# Side-chain replacements in a minibinder against an integrase domain

The target was an integrase catalytic domain-containing protein from Moraxellaceae.

Target sequence: MSTEFALPLLLDIAELSRSSFYYHKAKLNAVDKYAELKQRICQIYDQHKGRYGYRRITLALKQQGLHHNHKLIARLMRGFGLISLIRRKKYNAYKGTSNKIVKNKLKRNFEAKRPNKRWLTDITEFKVADTKLYLSPILDCYNNEIVSYTLSRRPVFQLVKDMLDQAISHLPNSRKHKLMLHSDQGWHYQMSQFRSTLKANKIKQSMSRKGNCWDNALMESFFGTLKSETIYLEKPESIEVLEQQIHDYIHYYNHERIQIKLKGLSPVQFRTQSSVN

Starting binder sequence: SNDERFVEQLEEKVEFMIEEVSSIEQLEELKEEAEVIYELFEEEGNKKLAKKVKKLVKKLKKRIKKLKSQ

The predicted pose of the binder on its target:
Amino acid sequence: MSTEFALPLLLDIAELSRSSFYYHKAKLNAVDKYAELKQRICQIYDQHKGRYGYRRITLALKQQGLHHNHKLIARLMRGFGLISLIRRKKYNAYKGTSNKIVKNKLKRNFEAKRPNKRWLTDITEFKVADTKLYLSPILDCYNNEIVSYTLSRRPVFQLVKDMLDQAISHLPNSRKHKLMLHSDQGWHYQMSQFRSTLKANKIKQSMSRKGNCWDNALMESFFGTLKSETIYLEKPESIEVLEQQIHDYIHYYNHERIQIKLKGLSPVQFRTQSSVN
Amino acid sequence: SNDERFVEQLEEKVEFMIEEVSSIEQLEELKEEAEVIYELFEEEGNKKLAKKVKKLVKKLKKRIKKLKSQ
């Protein structure tokens, strides 16, 4: 439209009021205002398979040098219908579940100011059809990193022994004498071979009191996050697929998944960035 | 509408998380997300959807309180 036409004539032809004309013009210009940001939000959302809500996307953008108000990010994500995914099929007979829910009112602070000072361990199970899979990880309380884990289709002692041996193989000698491993009173952790391995490496052993579920919030949060971001999103068709999902997820969790508590860093990023600074 | 569909998805997630999750940290994160969504609908004058989201925030607060008292 040429600027040679008088605005009153154009409004008469289009049967528009002056205020309606400027409202529509401003609305059209505003549509492109956030196009690039929206594209970046969608890219991060897809990169993380829909696991991120607006808080983690805001932090991820900040790590890319893009600083935006979290309310703006939330508004844009709502506009796209993007919410962090949790999908549950109501009639799904194939789900891995943790039957262990911490209901104990007793709480302990397992906060650690450096790596390899306090480790937690516990076992969770998954189900695929009639087959079970057991996961035994060690979680470092410093940064919530999974420092070692094993999978087994049977709940045998070797599950925890292999996990411990792997963790110790990467443990700096300077941290032996200054490390505590905490667990419940499960029979695995009471086996003489497990206890002697800890003693030989000068690792202190701590167990929850008998009959109490200790507040293991960090490990419970990890198990819950793992399940909600794997099997609840994408039901495994076989136990072999589930095993691969868990391997891939733990790598992602340690190296790529940012945590709000870690100031928008992944566990490994938090540990290695702190050692540089 | 897209906003109604978004609130339905949020409701499904809240109901799932309340039933299946015992992590206070995850529930607190979802509650904070829902609180911001409530504030956005309030600022936009969408009282119907703001009221729905406020109910979801209350459900999350109740569940978190129950877990803290256990």

Every structure and binding outcome here was predicted by computation, and none was measured.

## S22D + E33Y + S69K

With S22D + E33Y + S69K, predicted affinity rose over the starting binder, and this candidate became the incumbent. In the binder's second helix, E33 had rested against target Y54. Y33 kept that contact, reached target A74, M77 and I83, and hydrogen-bonded to the backbone of target L82. An aromatic ring with a hydroxyl tip plausibly suited this largely nonpolar patch. Binder positions 22, in a loop, and 69, in the third helix, only grazed the target before and after.

The pose also shifted. Binder S23 and Q26 gained hydrogen bonds to target T225 and E229, and binder E25 traded its hydrogen bond to target S221 for a salt bridge with target R257. Binder K13 and Q70 each lost a hydrogen bond. The gain could not be assigned to one replacement.

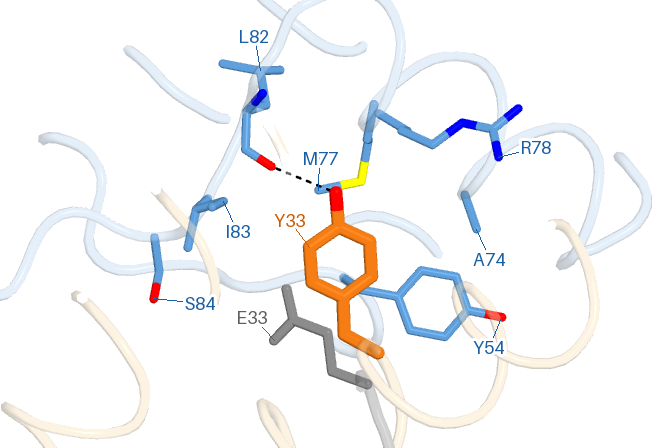
E33Y beside target Y54, A74, M77, L82 and I83, with the old side chain gray, the new one orange and target residues blue. In every panel, a dashed line is a polar contact in that particular model; the text counts only contacts that most of the models share.

## K13I + E25L

K13I + E25L made the modelled interaction far weaker, and the incumbent stayed. Binder K13, in the first helix, had lain against target I83 and I86 while hydrogen-bonding to the backbone of target S84. Binder E25 had paired with target R257. No reliable pose emerged, perhaps because these hydrocarbon side chains could supply neither polar interaction.

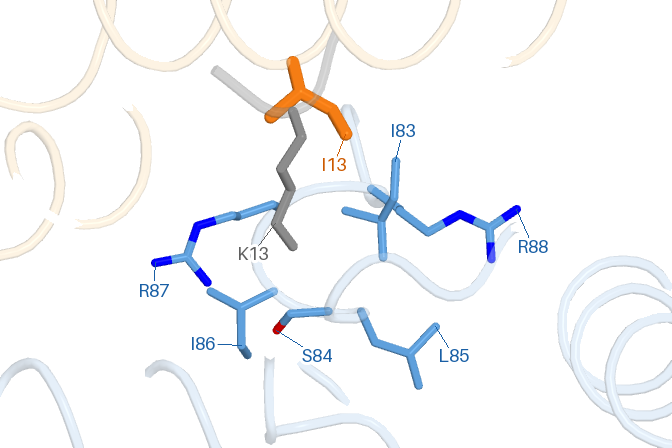
K13I near target I83, S84 and I86.

## F6Q + Y33L

Predicted affinity fell sharply for F6Q + Y33L, which was dropped. Binder F6, in the first helix, had covered target R78, G81 and I83, and binder Y33 had occupied the neighbouring patch. The candidate could not be placed with confidence. Losing both rings probably cost nonpolar packing, and leucine also lacked tyrosine's hydroxyl.

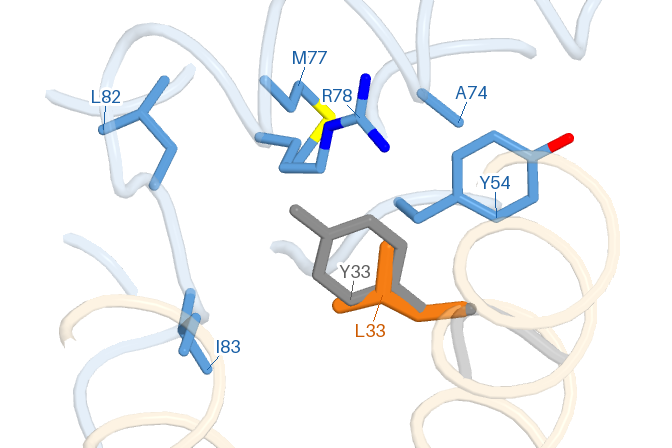
Y33L laid onto the earlier design's pose, with target Y54, A74, M77, L82 and I83.

## E29K

E29K alone caused a large fall in predicted affinity and was rejected. Binder E29, in the second helix, had nestled against target G53, R55 and R56, hydrogen-bonding to the backbone of G53 and R56 and forming a salt bridge with R56. With lysine, no dependable pose was found. The site appeared to need a carboxylate, which could accept backbone hydrogen bonds and offset the arginines' charge.

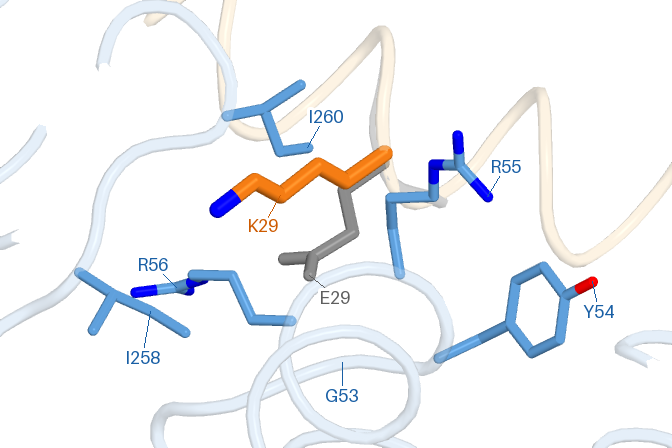
E29K laid onto the earlier design's pose, near target G53, R55 and R56.

## D22E + L40F + L67F

The modelled interaction became much weaker with D22E + L40F + L67F, so none was kept. Binder L40, in the second helix, had sat against target A74, R75 and R78, whereas binder D22 and L67 were peripheral. A bulkier ring at position 40 might have crowded the target helix, but the candidate's pose was too uncertain to confirm this.

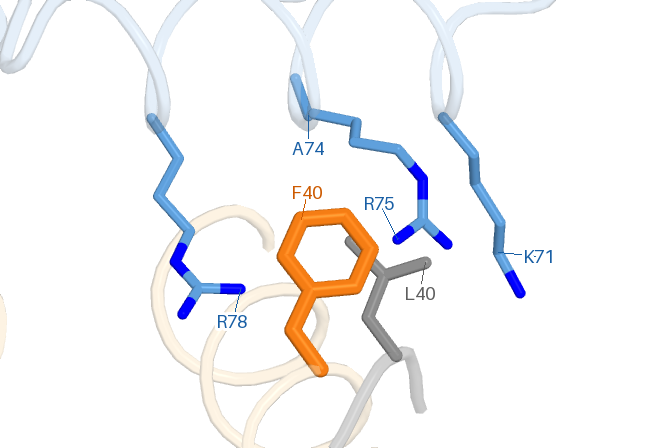
L40F beside target K71, A74, R75 and R78.

## I37L

I37L raised predicted affinity and gave a new incumbent. Both side chains, on the binder's second helix, leaned on target R78. Nearby, binder Y33 gained a hydrogen bond to the R78 backbone and binder L40 lost contact with R78. Binder K13 regained a hydrogen bond to target S84. Leucine branches farther from the backbone and favors helices more than isoleucine does, which may have let the interface settle better.

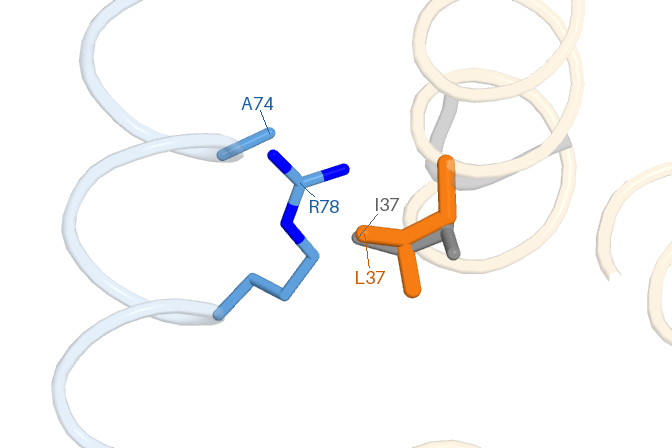
I37L next to target A74 and R78.

## M17Q + Q26L

For M17Q + Q26L, the modelled interaction got stronger, and both replacements were carried forward. Binder position 17, in the first helix, remained marginal. In the second helix, binder Q26 had touched target T225 and hydrogen-bonded to target S228 and E229, while L26 packed against target I86 and E229. Binder S23 also gained contact with target G224, and binder K13 again lost a hydrogen bond to target S84. Nonpolar packing may have outweighed the lost bonds, though neither replacement was tested alone.

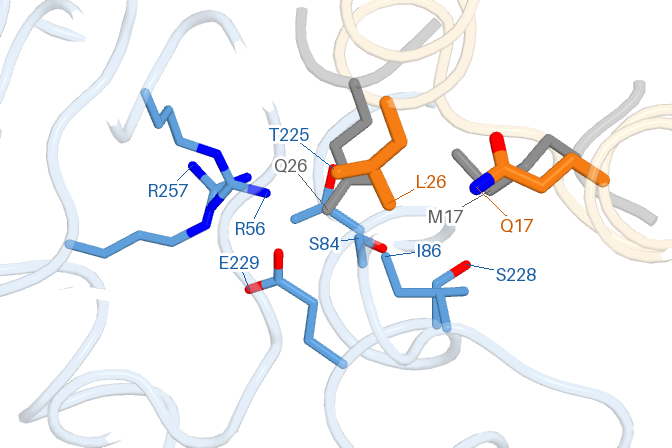
Q26L and M17Q among target S84, I86, T225, S228 and E229.

## N2K

N2K left predicted affinity essentially unchanged and was not adopted. Binder N2, at the start of the first helix, had made no lasting target contact. K2 hydrogen-bonded to the backbone of target G79, and binder Y33 regained contact with target M77. A bond at a helix end, competing with water, may have been worth little.

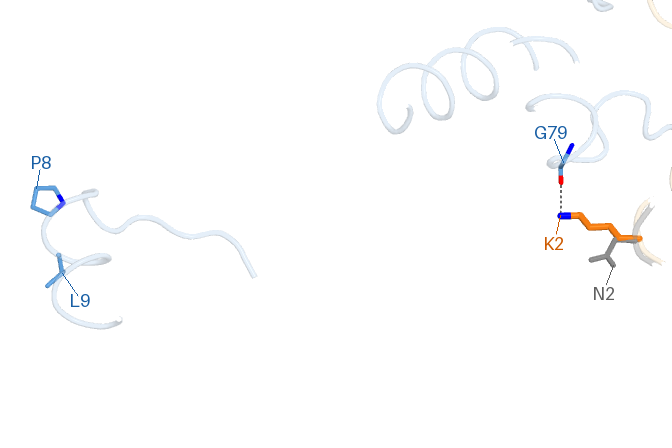
N2K near target P8, L9 and G79.

## E32D + Y33P

Predicted affinity dropped steeply with E32D + Y33P, and the incumbent held. Binder E32 had formed a salt bridge with target R55. Binder Y33 had packed against target Y54 and A74 and bonded to the backbone of target R78 and L82. No trustworthy pose remained. Aspartate preserved the charge, so proline was the likelier cause, since it removed the aromatic ring and tends to disrupt helices.

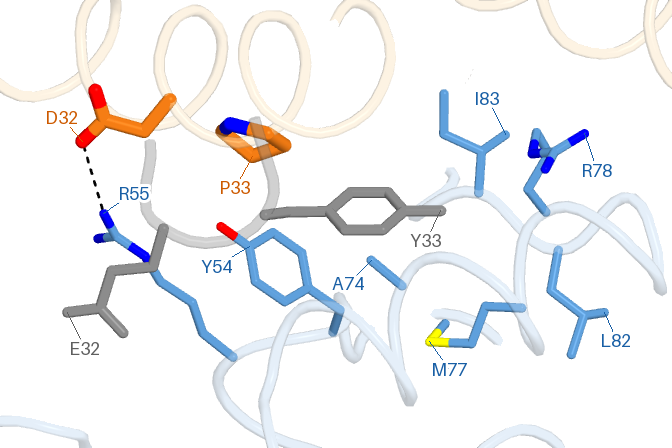
Y33P and E32D with target Y54, R55, A74, R78 and L82.

## F6Y + E25M

F6Y + E25M greatly weakened the modelled interaction and was discarded. Tyrosine added a hydroxyl where binder F6 had met target R78, G81 and I83, and methionine removed the charge that had paired binder E25 with target R257. Either could have explained the lack of a credible pose. As with K13I + E25L, losing the acid at position 25 accompanied a large fall.

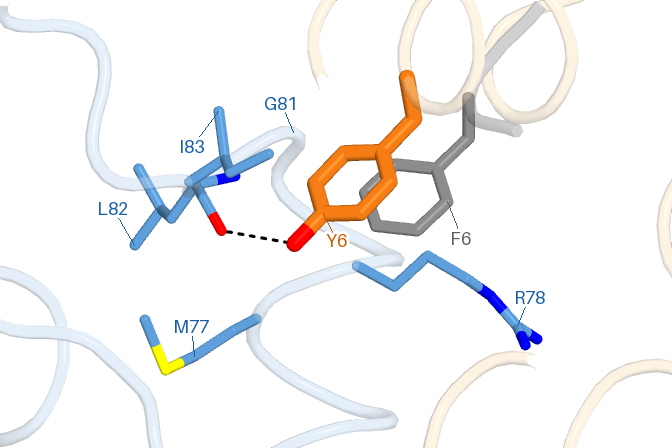
F6Y beside target R78, G81 and I83.

## Q9R + E32D

Predicted affinity rose with Q9R + E32D, making this candidate the incumbent. Binder Q9, in the first helix, had only brushed target G81 and I83. The longer R9 hydrogen-bonded to the G81 backbone and lay against I83. Binder D32 retained the packing and salt bridge with target R55, supporting proline as the earlier problem. Elsewhere, binder E20 gained a salt bridge with target K95, binder K13 recovered its bond to target S84, and binder Y33 touched target M77 again. Arginine's reach offered a plausible explanation, but its effect was not isolated.

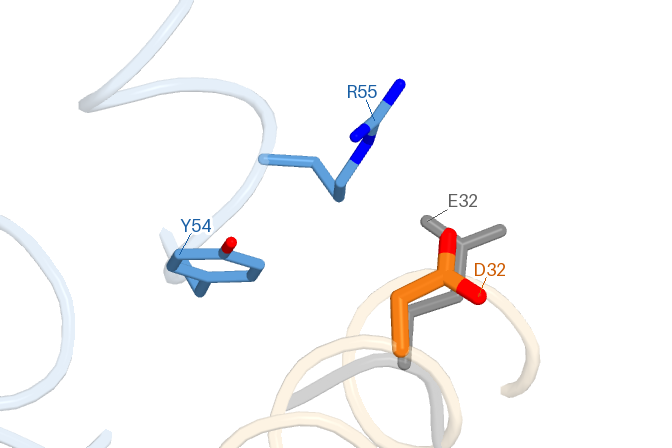
E32D next to target Y54 and R55.

## E29F + Q70G

A large fall in predicted affinity followed E29F + Q70G, and the candidate was set aside. Binder Q70, at the chain's end, had scarcely met the target. Phenylalanine at binder position 29 could reproduce neither the backbone hydrogen bonds to target G53 and R56 nor the R56 salt bridge. As with E29K, no convincing pose appeared, again suggesting a need for the carboxylate.

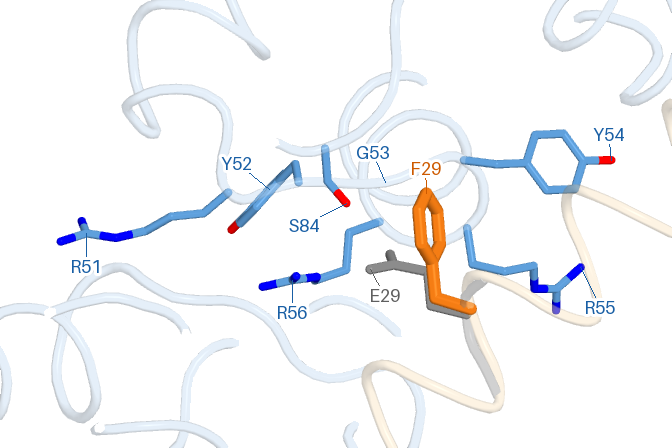
E29F laid onto the earlier design's pose, near target G53, R55 and R56.

## E43D

With E43D, the modelled interaction held about level, so E43 was retained. Both acids, late in the binder's second helix, formed a salt bridge with target K71. The flexible lysine could presumably accommodate either length.

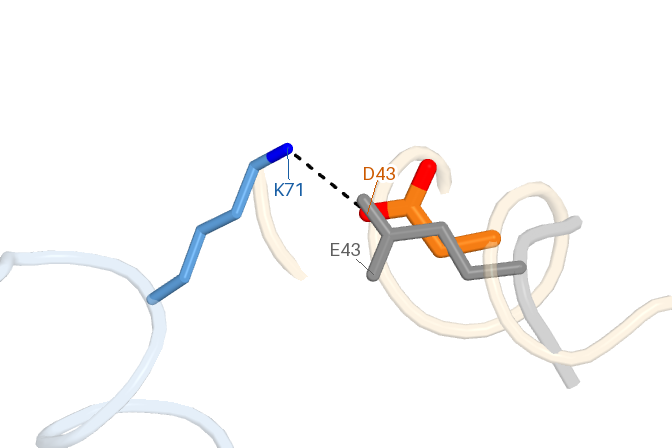
E43D beside target K71.

## I24V + L26Y + L37S

I24V + L26Y + L37S lowered predicted affinity substantially and was not kept. Binder position 24, in the second helix, lost its faint contact with target S221. Binder L26 had only skimmed the target in this incumbent, whereas Y26 packed against target I86, S228 and E229 and hydrogen-bonded to E229. Binder S37 lost leucine's contact with target R78.

The pose shifted. Binder F6 left target G81, and binder K13 lost its bond to target S84 and packing on target I86, although it gained a bond to the I86 backbone. Binder E28 gained a salt bridge with target R55. Lost packing at position 37 or displacement by the larger Y26 might have outweighed the new contacts.

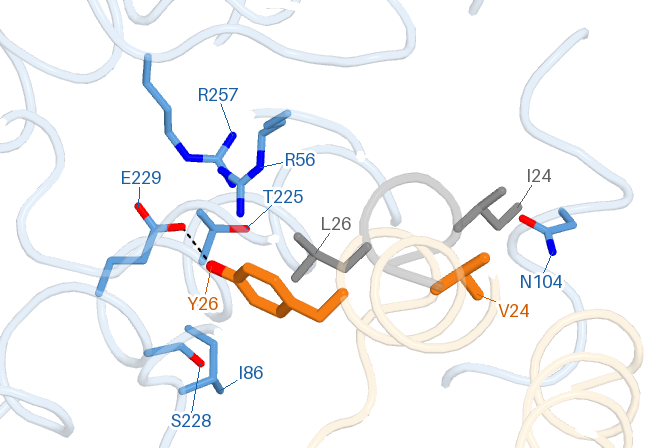
L26Y and I24V near target I86, S228 and E229.

## The resulting design

The best design carried Q9R + M17Q + S22D + Q26L + E32D + E33Y + I37L + S69K. Its predicted affinity was far above the starting binder's, and its interface was modelled with confidence.

Final binder sequence: SNDERFVERLEEKVEFQIEEVDSIELLEELKDYAEVLYELFEEEGNKKLAKKVKKLVKKLKKRIKKLKKQ

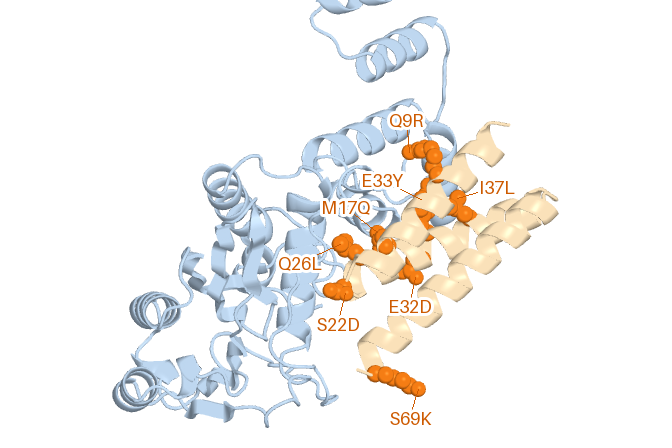
The whole final complex, with the target pale blue, the binder pale orange and side chains that differ from the start as orange spheres.

## What the predictions favored

The predictions favored a nonpolar centre on the binder's first two helices. Binder F6 and L10 covered target I83, and Y33 combined ring packing with a backbone hydrogen bond. Binder V36, L37, L40 and F41 lined the target surface from Y54 and K71 to R78, with leucine preferred to isoleucine at position 37. Long, basic R9 and K13 suited the target's G81 to I86 loop, offering both packing and hydrogen bonds.

Around this centre, the models favored acids facing the target's basic residues. The clearest case was binder E29 at target G53 and R56. Binder E25 paired with target R257, E20 with K95, D32 with R55, E39 and E43 with K71, and D3 and E44 with R78. Either acid appeared acceptable at binder positions 32 and 43.

The predictions argued most directly against a positive charge at binder position 29. Evidence from combined replacements also discouraged removing the acid at 25 or 29, losing the ring at 33, shrinking 37, enlarging 40, or altering F6 or K13.